Reading an antibody interface with a Microbacteriaceae excisionase

The target is an excisionase from Microbacteriaceae. The modelled binding site spans several helices and their neighbouring loops, mixing aromatic, aliphatic and charged side chains.

Target sequence: MTSLHNSQTPTRTWLRYAEAASYLGTSERQLRRLVADKKIGHTKLGLHTLFSPDQLDAYIEARTFTPEQQS

Starting antibody Fv: VH: QVQLVQSGSELKKPGASVKVSCKASGYTFTISRINWVRQAPGQGLEWMGWIYPSSGRTTYAQGFTGRFVFSLDTSVSTAYLQISSLKAEDTAVYYCARTQYYLDDDGDPYAWLNVWGQGTTVTVSS VL: DIQMTQSPSTLSASVGDRVTITCRASQSISSYLAWYQQKPGKAPKLLIYKASTLASGVPSRFSGSGSGTEFTLTISSLQPDDFATYYCQQTFSNPSTFGQGTKLEIK

Backbone model:
């Protein structure tokens, strides 16, 4: 086992439409639809739309069944 | 090419600790959950839990909430499984695996384990 | 927790046979089911996700069907490369759970 000198905290990674769609396993068209319908968190930088992993994970988690909520 | 490469086999005595590494390449490490799966000799697959590399947040299956610790180092795109106070019953192959998502037409997410590490055999014996 | 029960536990078959493996969930999991193939000493390999969708690079002789609580994996014409252990996995709820496996052996 190699001991690392500094433990790294996750840094914010920004994904464009293509990368974010790949992460979600969907098309850019469907992802653009989710953005247009205000159903997924995103960040605007000028004319560009960017996604953080946290924003994508929040979408997934909001639509994921958990054991203690339903039966 | 997306890959998960695990550290080599370990032979340990009861009471020792082990730390298994799982190095990712070919994708942005912080955007996929890393799962840990145990397979005892001659047995089936058992999901142990996952870690989100984006935040370090973990989820452990029941039965793995004590001596098993998931961690990561994003600077080297590596996830770790640490097992402390090793027991003979911890003898198993330990796999890491990446979650892949798919959104259906309604936007509902499905997940599966599309990329697996080669496995790390941990043997605990006197 | 959702229990996944596979049948049979062991299946003996010959090259060319059509084989069917069944996976049953203790409660409905809709189509949140994946199938994996594992050969001795190797990591599992994804075959099918969303109950019936073939993963990339998987031969078309593999197919999956089912929804709710009953699922099947079918190999239409068994090849020598297909002798392995097969696992189903539900991804409907945490904790995710695997079936106990079905070992497919040469007759």
């Amino acid at each position: 086992m190699t001991s690392l000198h500094n433990s790294q905290t996750p840094t914010r990674t920004w994904l464009r439409y293509a990368e974010a769609a790949s992460y979600l396993g969907t098309s850019e068209r469907q992802l653009r639809r989710l953005v247009a319908d205000k159903k997924i968190g995103h960040t605007k930088l000028g004319l560009h739309t960017l996604f953080s992993p946290d924003q994508l994970d929040a979408y997934i988690e909001a639509r994921t069944f958990t054991p203690e909520q339903q039966s | 090419q997306v890959q998960l490469v695990q550290s080599g086999s370990e032979l340990k005595k009861p009471g020792a600790s082990v730390k298994v590494s799982c190095k990712a390449s070919g994708y942005t490490f912080t955007i996929s959950r890393i799962n840990w799966v145990r397979q005892a000799p001659g047995q089936g697959l058992e999901w142990m839990g996952w870690i989100y590399p984006s935040s370090g947040r973990t989820t452990y299956a029941q039965g793995f909430t004590g001596r098993f610790v998931f961690s990561l180092d994003t600077s080297v795109s590596t996830a770790y499984l640490q097992i402390s106070s090793l027991k003979a019953e911890d003898t198993a192959v330990y796999y890491c695996a990446r979650t892949q998502y798919y959104l259906d037409d309604d936007g509902d997410p499905y997940a599966w384990l599309n990329v697996w590490g080669q496995g790390t055999t941990v043997t605990v014996s006197s | 927790d959702i229990q996944m029960t596979q049948s049979p536990s062991t299946l003996s078959a010959s090259v060319g046979d059509r084989v069917t493996i069944t996976c049953r969930a203790s409660q409905s999991i809709s189509s949140y089911l994946a199938w994996y193939q594992q050969k001795p000493g190797k990591a599992p390999k994804l075959l099918i996700y969303k109950a019936s969708t073939l993963a990339s690079g998987v031969p078309s002789r593999f197919s999956g069907s089912g929804s709710g609580t009953e699922f099947t994996l079918t190999i239409s014409s068994l090849q020598p490369d297909d002798f392995a252990t097969y696992y189903c996995q539900q991804t409907f709820s945490n904790p995710s759970t695997f079936g106990q496996g079905t070992k497919l052996e040469i007759k």

Every structure here, and every gain, loss or tie, is estimated by computation rather than measured. Numbering runs sequentially along each chain. Binder residues are marked heavy or light, and all others belong to the target.

At the start, CDR-H3 lies across Tyr23, Leu24, Tyr59 and Ile60. CDR-H1 also meets Tyr23, CDR-H2 faces the acidic helix bearing Asp57 and Glu61, and CDR-L3 rests on Phe65 and Pro67. Each variant is built from and compared with the baseline, the best design so far.

What happens with heavy S32N in CDR-H1 and heavy S55D in CDR-H2?

Prediction: Computed binding goes up, and this becomes the baseline. Heavy Asn32 settles against Tyr23, which serine only grazed. Heavy Asp55 trades a faint contact with Pro10 for a seemingly unfavorable place beside negatively charged Asp54. The pose shifts: heavy Gln100 and Tyr101 gain hydrogen bonds to the target backbone, and heavy Tyr52 switches its hydrogen bond from Glu61 to Asp57. These gains may outweigh the repulsion, but neither substitution can be credited alone.

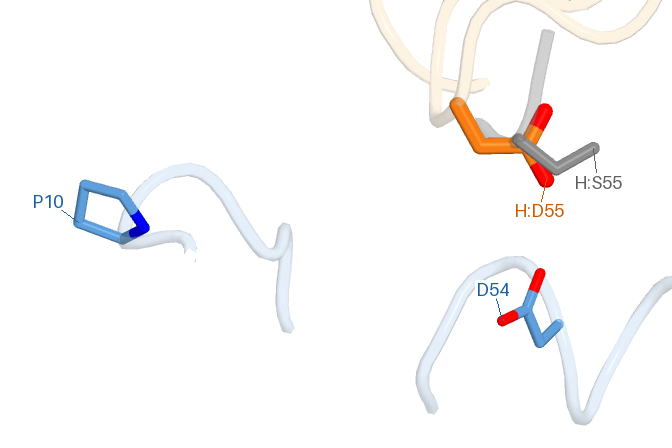
Heavy S55D beside Pro10 and Asp54, with the old side chain gray, the new one orange and target residues blue. Dashes in these pictures mark polar contacts in a single prediction; the text follows the consensus of the predictions, so the two can differ.

How do heavy Y52F and D55S, both in CDR-H2, fare?

Prediction: The variant underperforms in silico and is dropped. Lacking a hydroxyl, heavy Phe52 loses the hydrogen bond to Asp57 and lies against Pro53, Asp54 and Asp57 in a shifted pose. Heavy Ser55 removes the like-charge pairing with Asp54, so relieving that repulsion does not guarantee a gain.

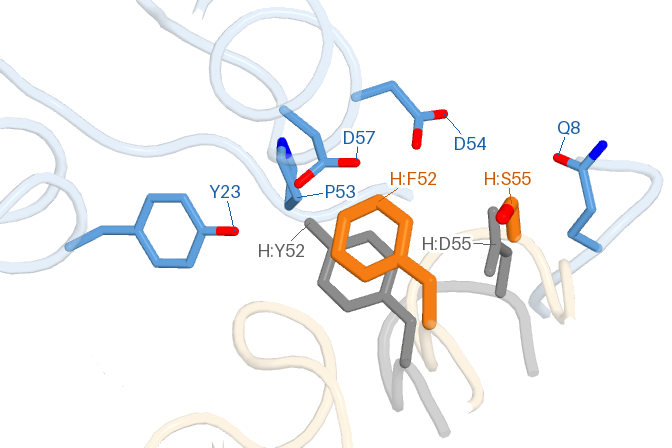
Heavy Y52F and D55S with Pro53, Asp54 and Asp57.

What about heavy Y52I and R57K in CDR-H2, with heavy L103Y in CDR-H3?

Prediction: Predicted binding is far weaker, and the baseline stays. No reliable pose emerges, so only the old contacts offer clues. Heavy Tyr52 bonded to Asp57, which heavy Arg57 merely brushed. Heavy Leu103 nestled among Leu24, Thr26 and Tyr59 while pairing with the target backbone. A bulkier tyrosine might not fit there, though the other substitutions could also be responsible.

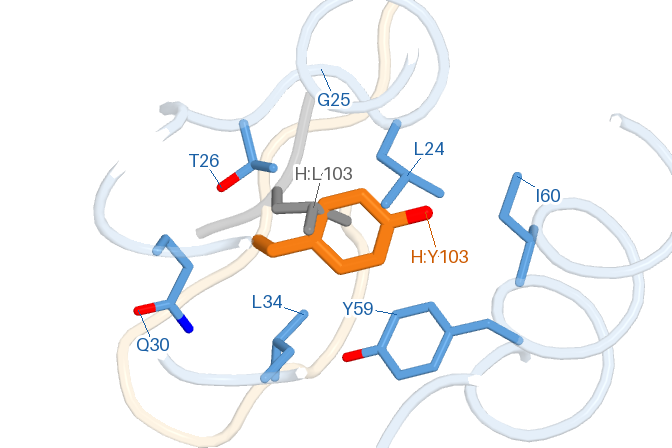
Heavy L103Y among Leu24, Gly25, Thr26 and Tyr59.

What if heavy Y52F comes with heavy D108N and W112S in CDR-H3?

Prediction: This combination outperforms the baseline in silico and replaces it. Heavy Phe52 rests on Pro53 and Asp57, and heavy Ser54 gains a hydrogen bond to Asp54. Neutral heavy Asn108 gives up the salt bridge to Arg63, which also loses its bond to the backbone of heavy Asp106. Heavy position 112 has no lasting contact before or after. With several polar links gone, the contacts do not readily explain the gain.

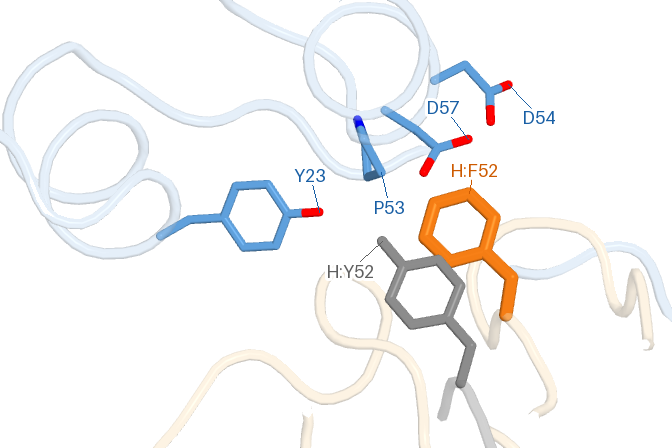
Heavy Y52F with Tyr23, Pro53, Asp54 and Asp57.

Where do heavy G107Y in CDR-H3 and light N94Q in CDR-L3 lead?

Prediction: Computed binding goes down sharply, and neither is kept. Heavy Tyr107 reaches Gln30 and Leu34 but loses the backbone hydrogen bond that glycine made to Tyr59. Light Gln94, like the asparagine before it, only skims the target. The CDR-H3 loop may need glycine's backbone freedom more than it needs extra contacts.

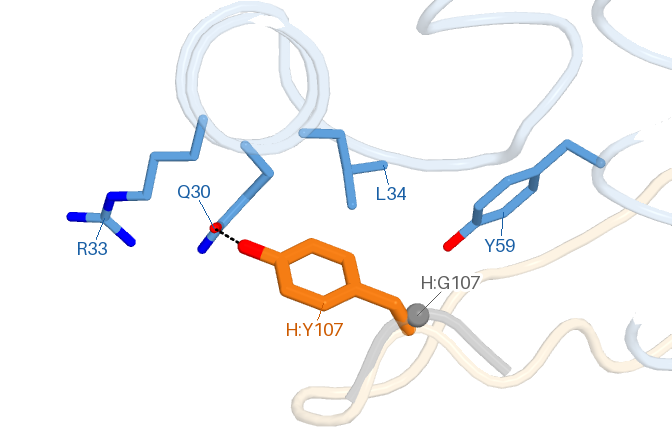
Heavy G107Y with Gln30, Arg33, Leu34 and Tyr59.

What follows from light N94R and P95T in CDR-L3?

Prediction: Predicted binding is stronger, and both join the baseline. Where asparagine made only glancing contacts, light Arg94 forms a salt bridge with Glu61 and a backbone hydrogen bond with Phe65. Light Thr95 leans on Pro67, whereas proline had no steady partner. A long, positive side chain plausibly suits this acidic helix, although the two substitutions share the credit.

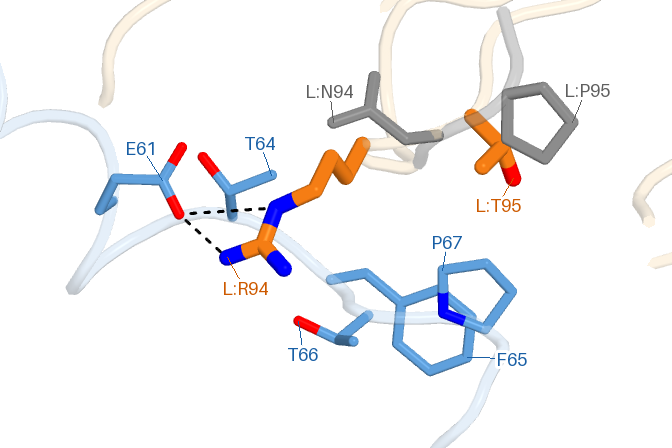
Light N94R and P95T with Glu61, Phe65 and Pro67.

How does the design respond to heavy Y102H in CDR-H3 and light S31L in CDR-L1?

Prediction: Computed binding is about the same, so the baseline stands. Heavy His102 keeps tyrosine's hydrogen bond with Leu24, probably because it runs between backbones and needs no particular ring. Light position 31 engages the target in neither form.

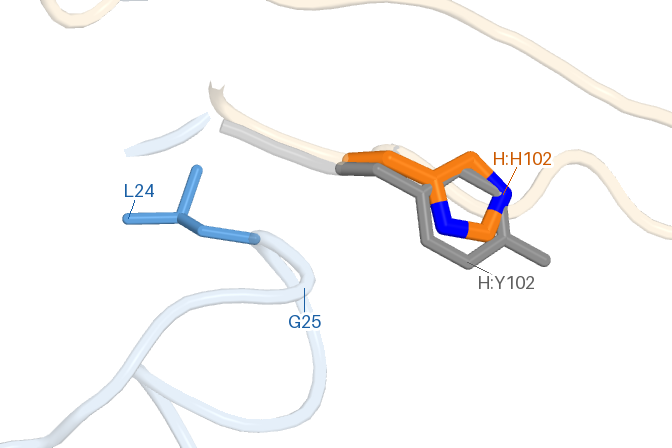
Heavy Y102H beside Leu24 and Gly25.

And if heavy Y102H and light S31L are joined by heavy N114D in CDR-H3?

Prediction: The variant ties in silico and is set aside. The backbone bond to Leu24 persists, and heavy Ser54 picks up contact with Pro53. Neither heavy Asp114 nor light Leu31 finds a target partner, which may be why the added charge and hydrophobicity matter little.

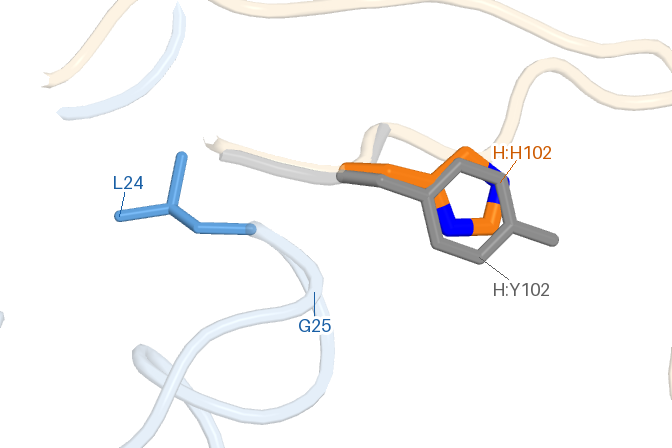
Heavy Y102H in this variant, with Leu24 and Gly25.

What do heavy F52L and light T95I do?

Prediction: Predicted binding hardly changes, and the baseline remains. Heavy Leu52 still touches Asp57 but leaves Pro53, which heavy Ser54 now meets. Light Ile95 loses threonine's contact with Pro67. This suggests that neither the aromatic ring nor the Pro67 contact is essential.

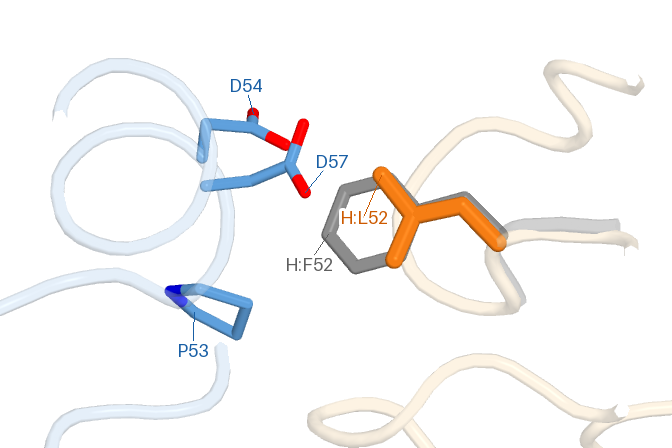
Heavy F52L with Pro53, Asp54 and Asp57.

What is the effect of heavy R57Q and G107S?

Prediction: The pair underperforms badly in silico and is discarded. Heavy Arg57 forms a salt bridge with Asp57 in the baseline, and neutral glutamine cannot replace it. Heavy Ser107 still hydrogen-bonds to Tyr59, but glycine's backbone bond is gone, as is that of heavy Asp104 to Gln30. Lost charge pairing, a disturbed loop or both could be the cause.

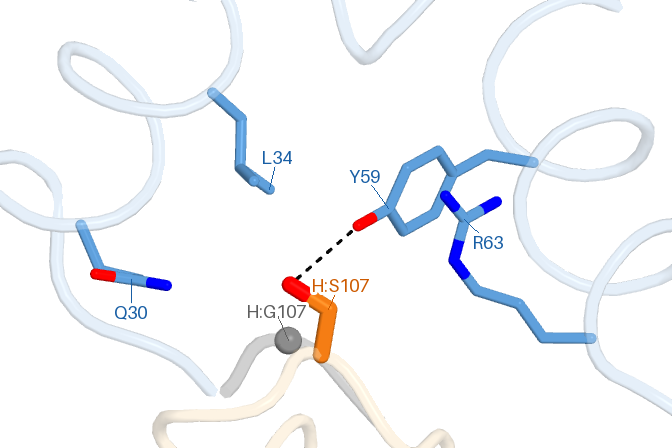
Heavy G107S with Gln30, Leu34, Tyr59 and Arg63.

How about heavy D55M in CDR-H2 with light S93L in CDR-L3?

Prediction: Computed binding holds level, and neither is carried forward. Heavy Met55 replaces the like-charge pairing at Asp54 with packing, and light Leu93 lies against Phe65 and Thr66, where serine made little contact. Both look helpful, so the contacts leave the tie unexplained.

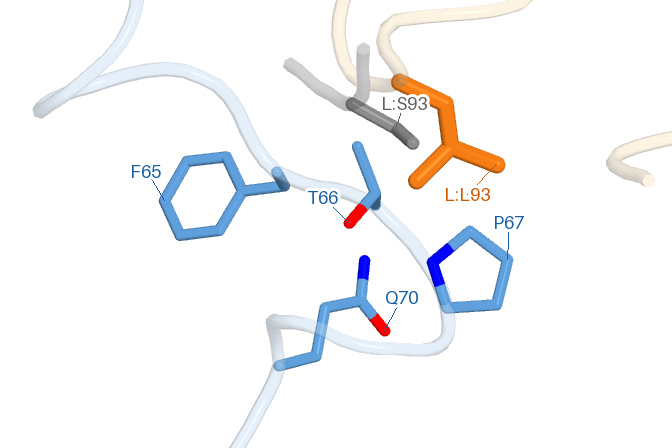
Light S93L with Phe65, Thr66 and Pro67.

What comes of heavy D55E in CDR-H2 and heavy P109D in CDR-H3?

Prediction: Predicted binding is much weaker, leaving the baseline in place. The variant cannot be placed on the target with confidence. Heavy Glu55 retains the negative charge that sat near Asp54, while heavy Asp109 replaces a rigid ring that rested on Ile60 and Arg63. That may loosen the loop and bring charge to a hydrophobic surface.

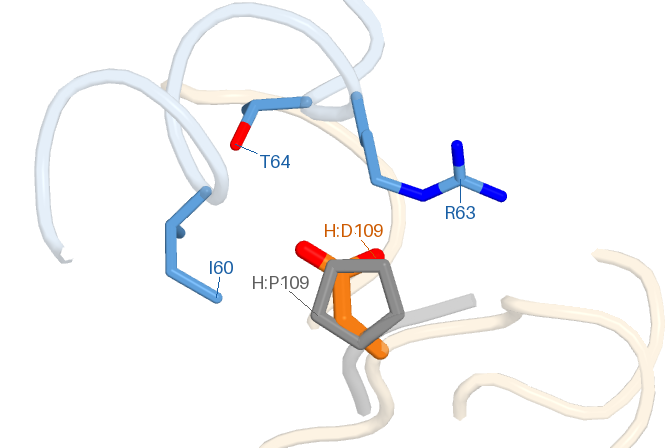
Heavy P109D with Ile60, Arg63 and Thr64.

How do heavy Y101G and Y102S in CDR-H3 turn out?

Prediction: Computed binding goes down steeply, and the variant is dropped. Its pose is too uncertain to read. In the baseline, heavy Tyr101 covers Tyr23, Leu24 and Ile60, and both tyrosines bond to the target backbone. Removing the rings probably strips away hydrophobic packing and makes this segment too flexible.

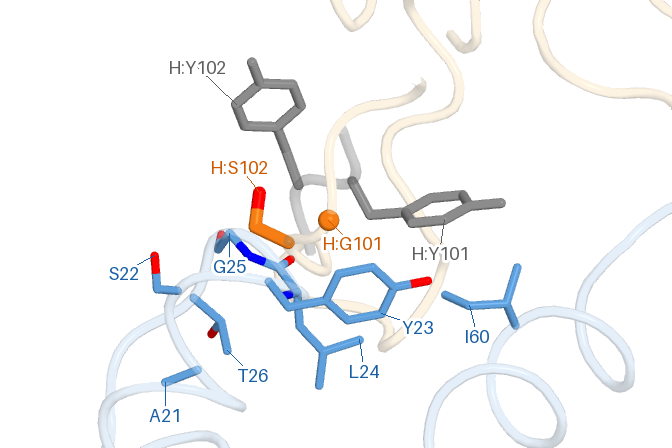
Heavy Y101G and Y102S laid onto the baseline pose, with Tyr23, Leu24, Gly25 and Ile60.

What if heavy T30R in CDR-H1 accompanies heavy Y101I and D104E in CDR-H3?

Prediction: The variant underperforms by a wide margin in silico and is not kept. Heavy Arg30 exchanges a hydrogen bond to Thr13 for packing there and a salt bridge with Glu19. Heavy Ile101 holds Tyr23 and Leu24 but misses Ile60, and heavy Glu104 loses the backbone bond to Gln30. The pose shifts, and heavy Tyr102 and Leu103 each lose a backbone bond. The new salt bridge apparently cannot make up for a less securely seated CDR-H3.

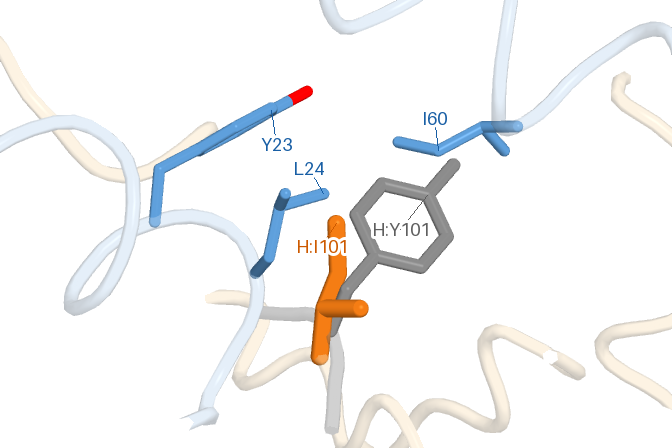
Heavy Y101I with Tyr23, Leu24 and Ile60.

What results from heavy R57Y and D106S together with light R94S?

Prediction: Predicted binding is weaker, and the baseline is retained. Heavy Tyr57 loses the salt bridge to Asp57, and light Ser94 loses the one to Glu61 while keeping its backbone bond with Phe65. Heavy Ser106 gives up only a faint contact with Gln30. The two missing positive charges are the likeliest explanation, though neither is tested alone.

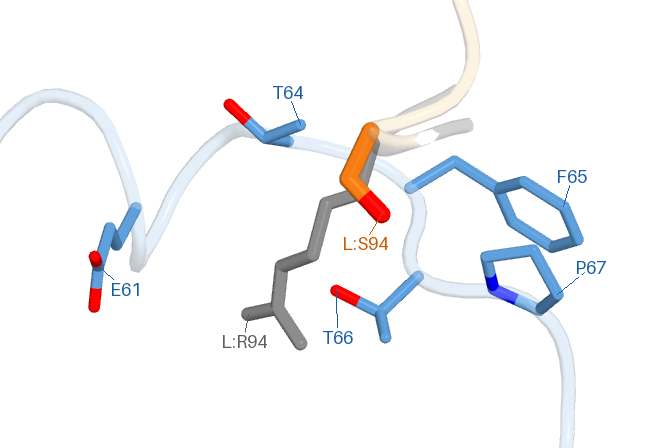
Light R94S with Glu61, Phe65 and Pro67.

The best design overall carries heavy S32N, Y52F, S55D, D108N and W112S with light N94R and P95T. Its predicted binding is far stronger than that of the starting Fv, and its interface is modelled with confidence.

Final sequence: VH: QVQLVQSGSELKKPGASVKVSCKASGYTFTINRINWVRQAPGQGLEWMGWIFPSDGRTTYAQGFTGRFVFSLDTSVSTAYLQISSLKAEDTAVYYCARTQYYLDDDGNPYASLNVWGQGTTVTVSS VL: DIQMTQSPSTLSASVGDRVTITCRASQSISSYLAWYQQKPGKAPKLLIYKASTLASGVPSRFSGSGSGTEFTLTISSLQPDDFATYYCQQTFSRTSTFGQGTKLEIK

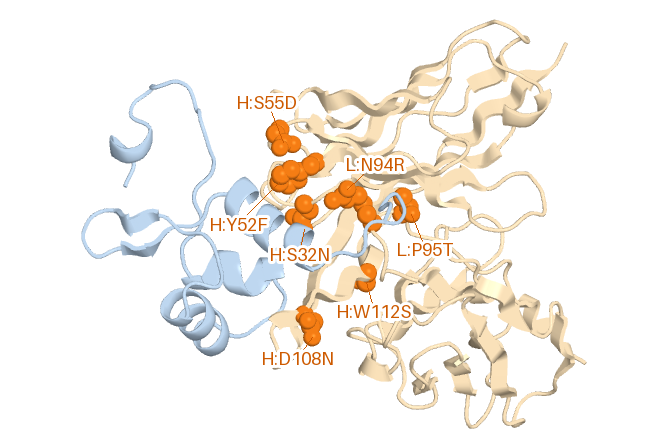
The final complex, with the target pale blue, the binder pale orange and side chains that differ from the start as orange spheres.

Against this target, the predictions favor a CDR-H3 whose backbone pairs with Leu24 and Gly25 while its side chains cover Tyr23, Leu24, Tyr59 and Ile60. That points to a large aromatic at heavy 101, leucine at heavy 103, glycine at heavy 107 and proline at heavy 109, with heavy Ile31 and Asn32 also against Tyr23. They also favor positive charge facing Asp57 and Glu61, supplied by heavy Arg33, heavy Arg57 and light Arg94. Heavy 52 appears to accept phenylalanine or leucine, and heavy 55 and 102 and light 93 and 95 allow some variety. Because the substitutions come in groups, these preferences remain inferences. The computed results argue against shrinking heavy Tyr101, enlarging heavy Leu103 or Gly107, placing an acid at heavy 109, or removing the arginines that face the acidic helix.